# Substitutions in an antibody Fv designed against antibiotic biosynthesis monooxygenase

A tyrosine just beyond the end of a helix marks this site on antibiotic biosynthesis monooxygenase from Pseudomonadota. The structures are predictions, and every outcome is inferred from them rather than measured.

Target: MIFAEMDYPESYSDFHNELKMHLSGYFQRLESGLQGDSWFWIHEQEGKVAIDTFTSMKHQVKAPSSGPHVQKVIQVLQARYKVKVYAEPLPEGHEAHQA

Starting Fv: VH: EVQLVESGGGLVQPGGSLRLSCAASGFTLSDYEMNWVRQAPGKGLEWVGEIQNIVGKITTHYAESVKGRFTISRDDSKNSLYLQMNSLKTEDTAVYYCARGPTLGVVPYEERDYRAPWGQGTTVTVSS VL: DIVMTQTPLSLSVTPGQPASISCKSSQSLPSYYVGGELNWVLQKPGQSPQRLIYEVSNRDSGVPDRFSGSGSGTDFTLKISRVEAEDVGVYYCMQSYKGKTFGQGTKLEIK

Numbering is sequential along each chain. Initially, light-chain CDR-L1 surrounds that tyrosine, target Tyr81, and reaches target Glu10 and Glu18. Heavy-chain CDR-H2 covers target Tyr26 and Val76, while CDR-H3 lies beside target Gln78 and Ala79. Each variant is built on the running best and compared with it, and substitutions carry forward only where stated.

(1) Heavy-chain Val106Thr scores about level with the starting design, which remains the running best. Valine rests against target Ile74 and Gln75, whereas the more polar threonine makes no lasting contact. Light-chain Ser31 also loses its backbone hydrogen bond to target Lys82, so these interactions appear dispensable.

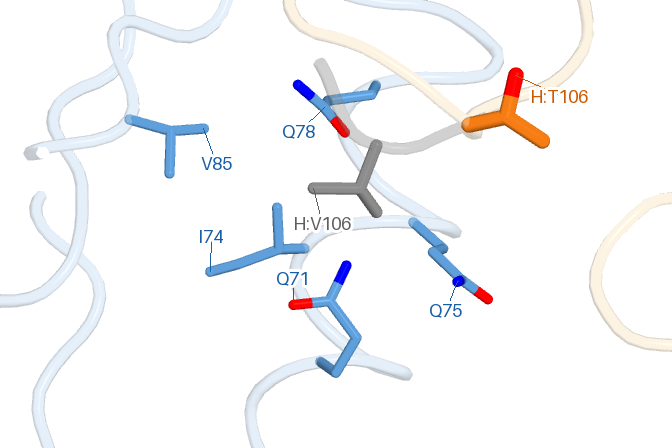
Heavy-chain Val106Thr near target Ile74, Gln75 and Gln78, with the old side chain gray, the new one orange and target residues blue. In every panel, a dashed line is a polar contact in that particular model; some don't hold up in repeat predictions, and the text doesn't count them.

(2) Heavy-chain Ile54Tyr is strongly disfavored by the calculation. Isoleucine fits against target Tyr26, Val76 and Ala79, but the variant cannot be placed reliably. This nonpolar patch probably lacks room for an aromatic ring.

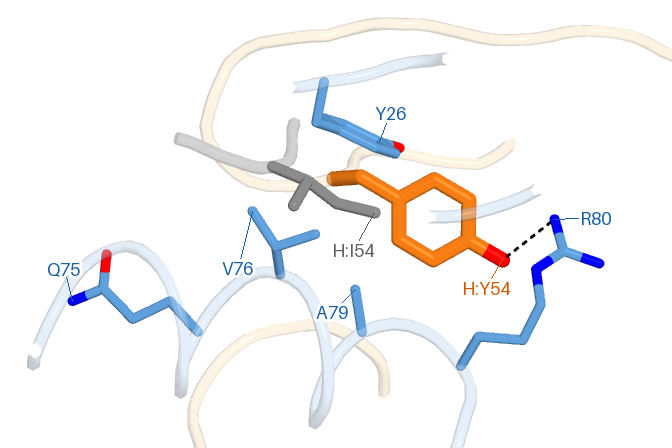
Heavy-chain Ile54Tyr beside target Tyr26, Val76 and Ala79.

(3) Heavy-chain Gln52Val, Lys57Tyr and Glu110Gly together score above the running best and carry forward. Position 57 gives up a hydrogen bond to the target Gly25 backbone but stays against target Tyr26, which heavy-chain Val55 leaves. Positions 52 and 110 make no stable contact before or after. Aromatic packing may help, although no substitution is isolated.

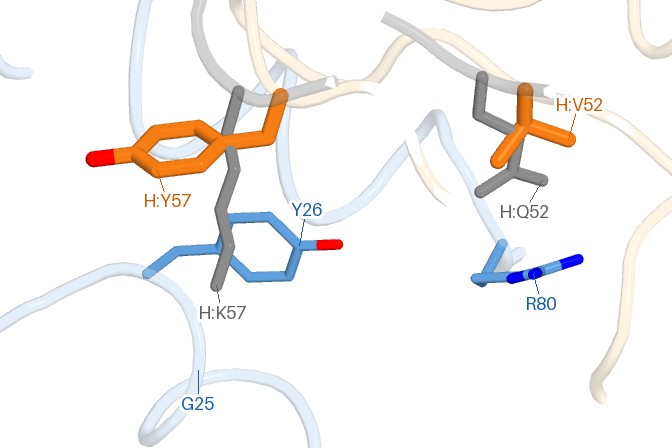
Heavy-chain Lys57Tyr and Gln52Val with target Gly25, Tyr26 and Arg80.

(4) For heavy-chain Val55Leu, Val106Thr and Tyr114Asp, the predicted effect is strongly negative. In the running best, Val55 lies against target Lys72, Gln75 and Val76, but the variant has no dependable pose. Val106Thr alone is neutral in variant 1, casting suspicion on the other substitutions.

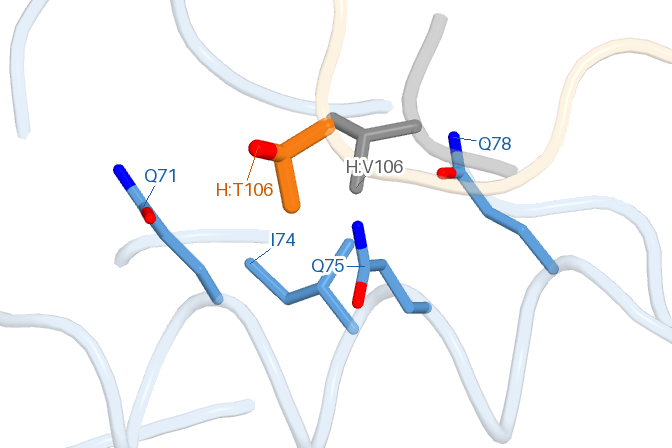
Heavy-chain Val106Thr with target Gln71, Ile74, Gln75 and Gln78.

(5) Light-chain Ser31Phe scores far below the running best. Contact with target Pro9 and the backbone hydrogen bond to target Glu10 persist, but the bond to target Lys82 disappears, and heavy-chain Leu104 leaves target Ala79. The bulky ring may shift how the Fv sits.

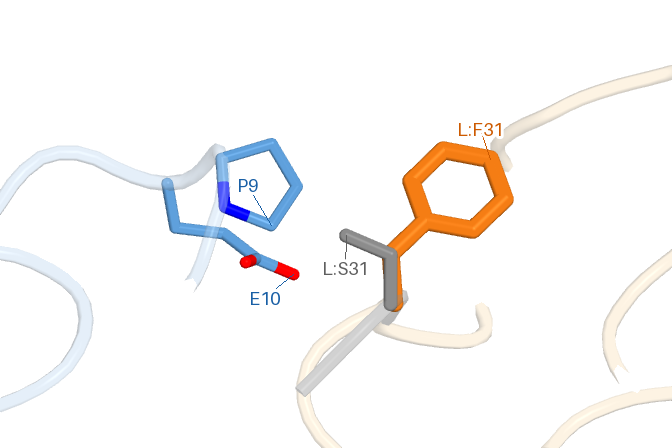
Light-chain Ser31Phe beside target Pro9 and Glu10.

(6) Heavy-chain Gly105Ser is favored by the calculation and is retained. Either residue only grazes target Gln78, so contacts do not explain the gain. Serine, being less flexible than glycine, may steady CDR-H3.

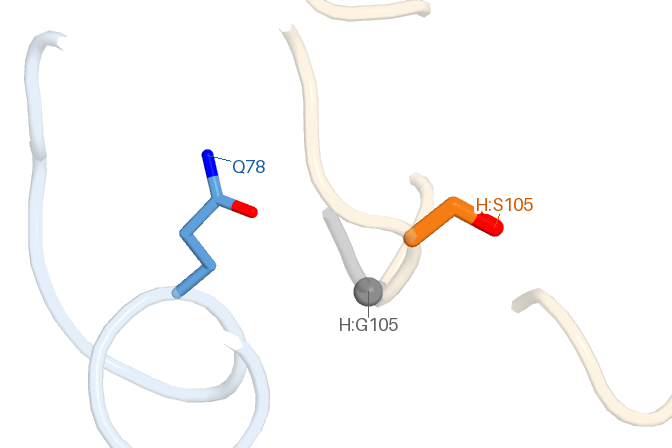
Heavy-chain Gly105Ser beside target Gln78.

(7) Heavy-chain Val52Glu, Tyr57Arg and Gly110Asp have a large negative predicted effect. Arginine keeps contact with target Tyr26 and restores the hydrogen bond to target Gly25, while the new acids stay off the target. Heavy-chain Arg112, however, loses its bonds to the target backbone at Gln78 and Tyr81, which may outweigh the packing gained elsewhere.

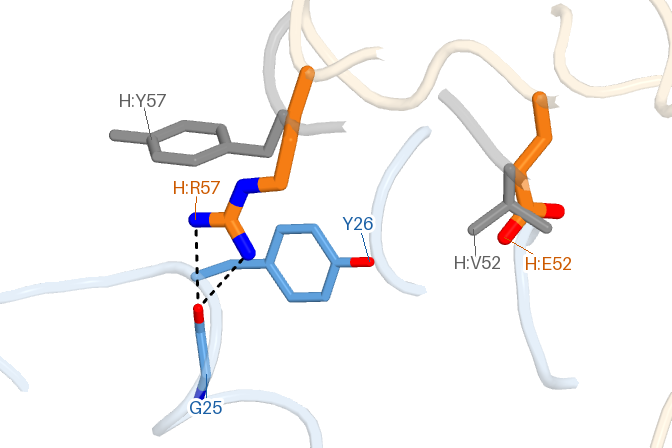
Heavy-chain Tyr57Arg and Val52Glu with target Gly25 and Tyr26.

(8) The calculation strongly disfavors heavy-chain Arg112Leu. Arginine donates hydrogen bonds to the backbone of target Gln78 and Tyr81, whereas leucine has no side-chain donor and loses contact. Carbonyls exposed at a helix end plausibly suit a long, positively charged partner.

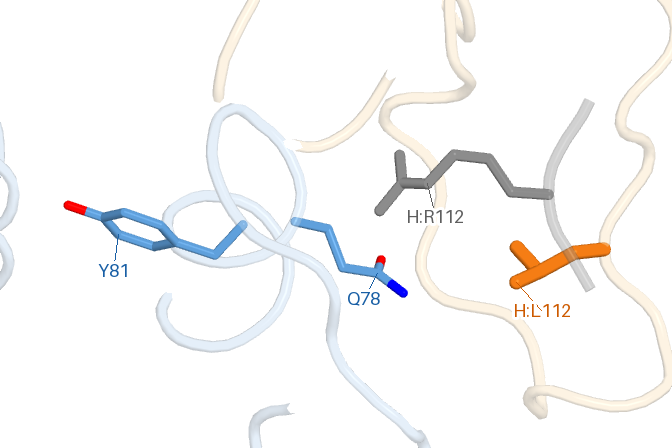
Heavy-chain Arg112Leu with target Gln78 and Tyr81.

(9) With heavy-chain Thr103Ser the predicted effect is positive, and the variant becomes the running best. Neither residue consistently touches the target. Removing a methyl group might let CDR-H3 settle better, but the contacts offer no explanation.

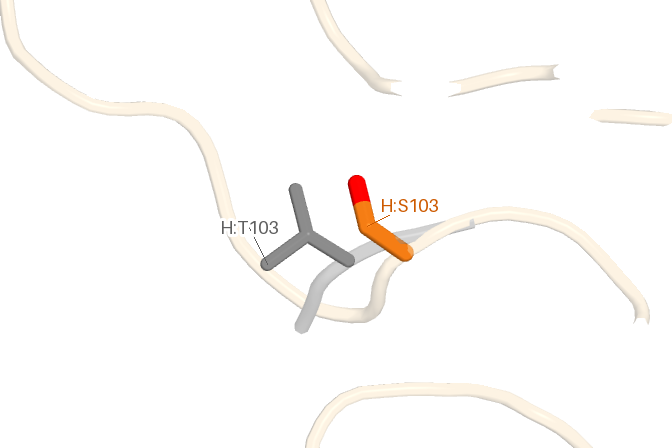
Heavy-chain Thr103Ser, with no target residue near enough to draw.

(10) Heavy-chain Leu104Trp and Val106Ala, with light-chain Tyr32Pro, score far below the running best. No trustworthy pose emerges. Beforehand, Leu104 holds target Ala79 through packing and a backbone hydrogen bond, and Tyr32 nestles among target Glu10, Phe15, Glu18 and Tyr81. Tryptophan's bulk or proline's constrained backbone could each be responsible.

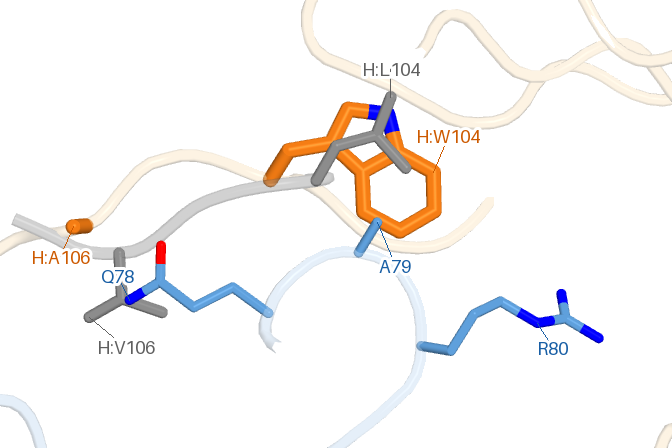
Heavy-chain Leu104Trp and Val106Ala, laid onto the earlier pose, with target Gln78, Ala79 and Arg80.

(11) Heavy-chain Ser103Asn, Ser105Gln and Arg115Lys are jointly disfavored. Position 105 loses its marginal contact with target Gln78, and the others remain off the target. Heavy-chain Leu104 loses its backbone bond to target Ala79, suggesting that larger neighbors distort this stretch.

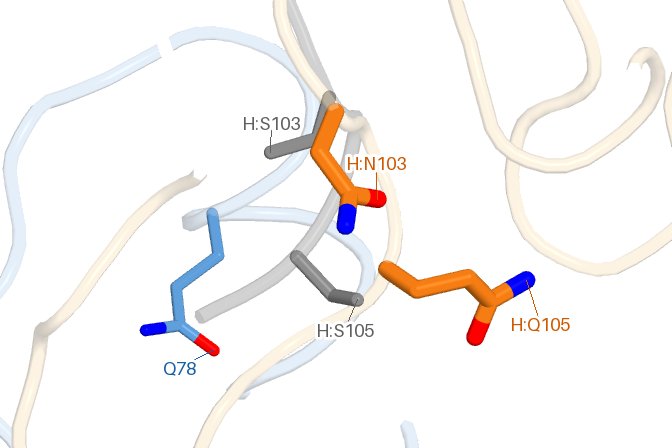
Heavy-chain Ser105Gln and Ser103Asn with target Gln78.

(12) The predicted effect of heavy-chain Arg112Ser is strongly negative. The bonds to target Gln78 and Tyr81 vanish again, and new packing by heavy-chain Val106 on target Ile74, Gln75 and Val85 does not compensate. Taken with variant 8, this suggests that the position needs reach as well as hydrogen-bond donors.

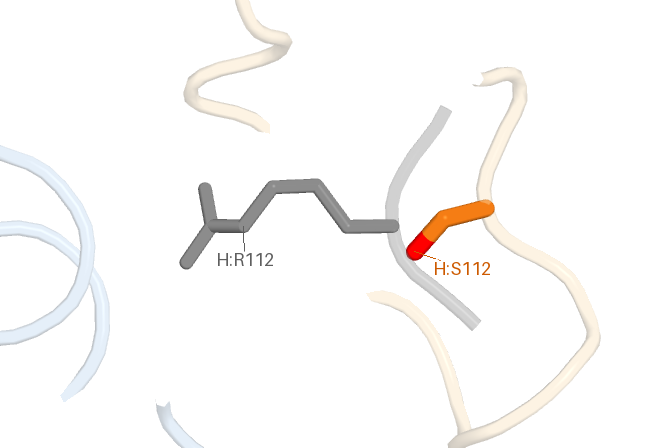
Heavy-chain Arg112Ser, with the old binder laid onto the new pose and no target residue within drawing range.

(13) Heavy-chain Tyr114Gln scores far below the running best. Tyrosine only brushes target Lys82, and glutamine makes no steady contact. Yet heavy-chain Leu104 and Arg112 lose their hydrogen bonds to target Ala79 and Tyr81, respectively, so the ring may brace CDR-H3.

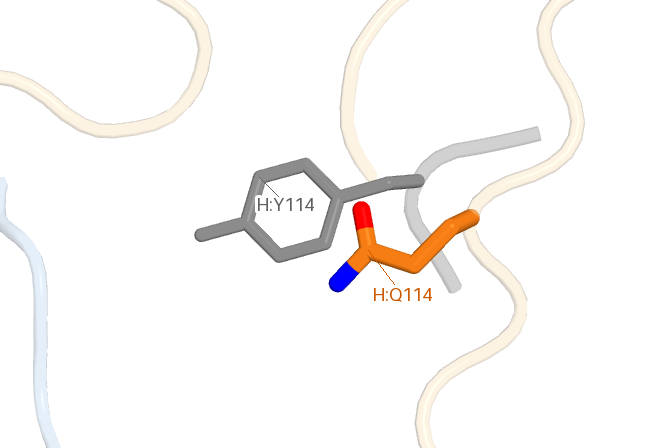
Heavy-chain Tyr114Gln, with the old binder laid onto the new pose and no target residue close enough to show.

(14) Light-chain Ser31Glu is heavily disfavored by the calculation. Serine bonds to target Glu10 through its backbone and side chain. Glutamate loses these bonds, though it stays against target Pro9 and gains a backbone bond to target Lys82. Charge repulsion probably compounds the cost of a larger residue.

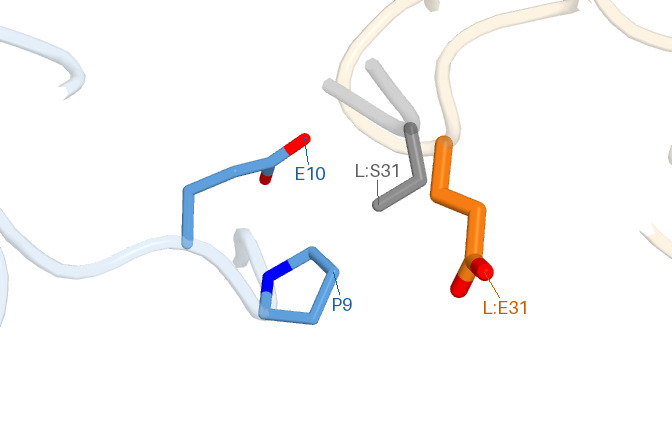
Light-chain Ser31Glu beside target Pro9 and Glu10.

(15) Heavy-chain Tyr57Glu and Tyr109Leu, with light-chain Ser31Arg, score below the running best. Glu57 still meets target Tyr26, and Leu109 skims target Val85 and Ala87. Arg31 keeps the backbone bond to target Glu10 but, despite its complementary charge, lacks serine's side-chain bond. The individual contributions cannot be separated.

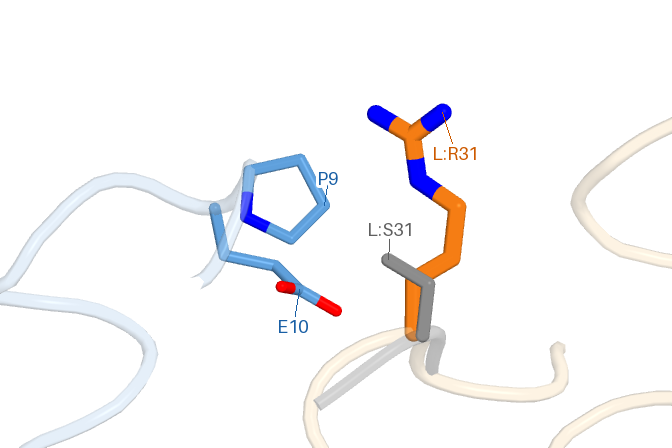
Light-chain Ser31Arg beside target Pro9 and Glu10.

(16) Combining heavy-chain Ile54Val and Ser105Ala with light-chain Ser31Leu gives a strongly negative predicted effect. The heavy-chain positions keep their partners, but leucine cannot supply the hydroxyl bond to target Glu10. Hydrogen bonds to target Glu18, Ala79 and Tyr81 also disappear elsewhere. Bulk at position 31 is again a plausible cause.

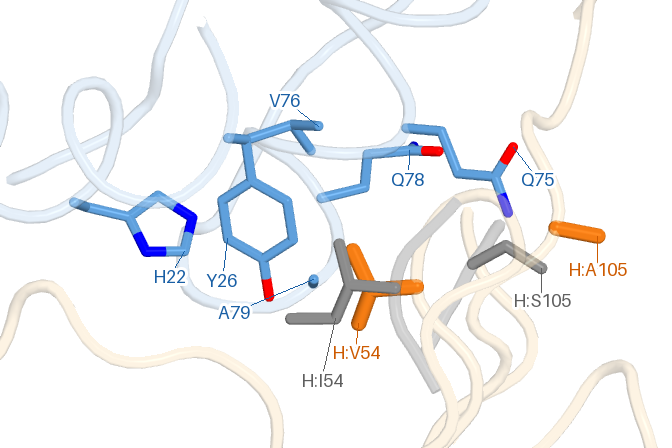
Heavy-chain Ile54Val and Ser105Ala with target Tyr26, Val76, Gln78 and Ala79.

(17) Heavy-chain Ile54Leu, Leu104Ile and Ser105Tyr are strongly disfavored. Leu54 adds contact with target Gln75, but heavy-chain Val55 leaves target Val76. Ile104 touches target Ala79 without the backbone bond, and Tyr105 finds no stable partner. Side-chain shape may matter alongside hydrophobicity, although the tyrosine could equally be responsible.

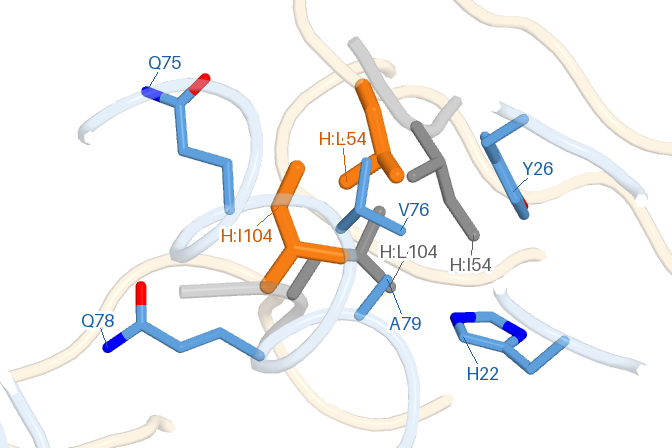
Heavy-chain Ile54Leu and Leu104Ile with target Tyr26, Gln75, Val76 and Ala79.

(18) Light-chain Pro30Asn scores far below the running best. Either residue makes only glancing contact with target Glu10. However, light-chain Ser31 loses its side-chain bond to that glutamate, and heavy-chain Leu104 its backbone bond to target Ala79. Proline's rigidity probably helps position CDR-L1.

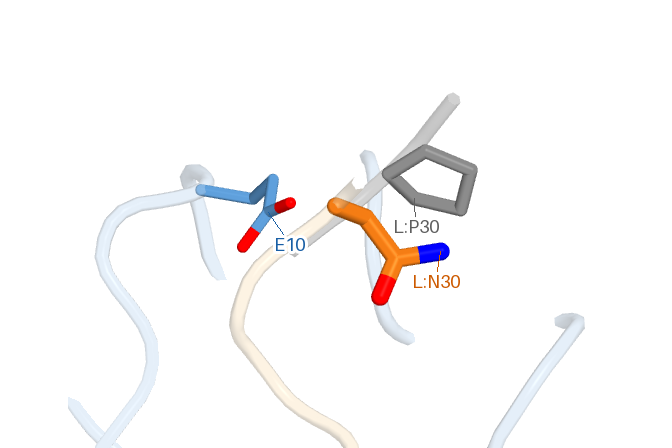
Light-chain Pro30Asn beside target Glu10.

The best design overall is variant 9, which scores far above the start and has a confidently predicted interface. It carries heavy-chain Gln52Val, Lys57Tyr, Thr103Ser, Gly105Ser and Glu110Gly.

Final Fv: VH: EVQLVESGGGLVQPGGSLRLSCAASGFTLSDYEMNWVRQAPGKGLEWVGEIVNIVGYITTHYAESVKGRFTISRDDSKNSLYLQMNSLKTEDTAVYYCARGPSLSVVPYGERDYRAPWGQGTTVTVSS VL: DIVMTQTPLSLSVTPGQPASISCKSSQSLPSYYVGGELNWVLQKPGQSPQRLIYEVSNRDSGVPDRFSGSGSGTDFTLKISRVEAEDVGVYYCMQSYKGKTFGQGTKLEIK

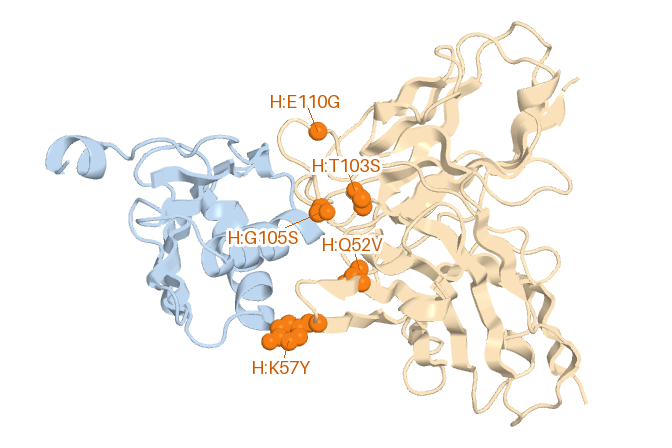
The final complex, with the target pale blue, the binder pale orange and side chains that differ from the start as orange spheres.

The predictions favor a binder that hydrogen-bonds to the target backbone where the helix ends. Heavy-chain Arg112 reaches target Gln78 and Tyr81 with a long, cationic side chain, while the backbones of heavy-chain Leu104 and light-chain Val34 pair with target Ala79 and Arg80. Around target Tyr26 and Val76, the favored design has compact, branched heavy-chain Ile54 and Val55, aromatic Tyr57 and a hydrogen bond from Thr59. Light-chain Tyr32 and Tyr33 lay their rings against target Glu18 and Tyr81, small, polar light-chain Ser31 meets target Glu10, and light-chain Glu55 forms a salt bridge with target Lys82.

The calculation also favors residues that seem to shape the loops while scarcely touching the target: heavy-chain Ser103, Ser105 and Tyr114, and light-chain Pro30. It disfavors enlarging light-chain position 31, placing tyrosine at heavy-chain position 54 and shortening heavy-chain Arg112. Extra packing by heavy-chain Val106 is not predicted to make up for lost hydrogen bonds to the target backbone.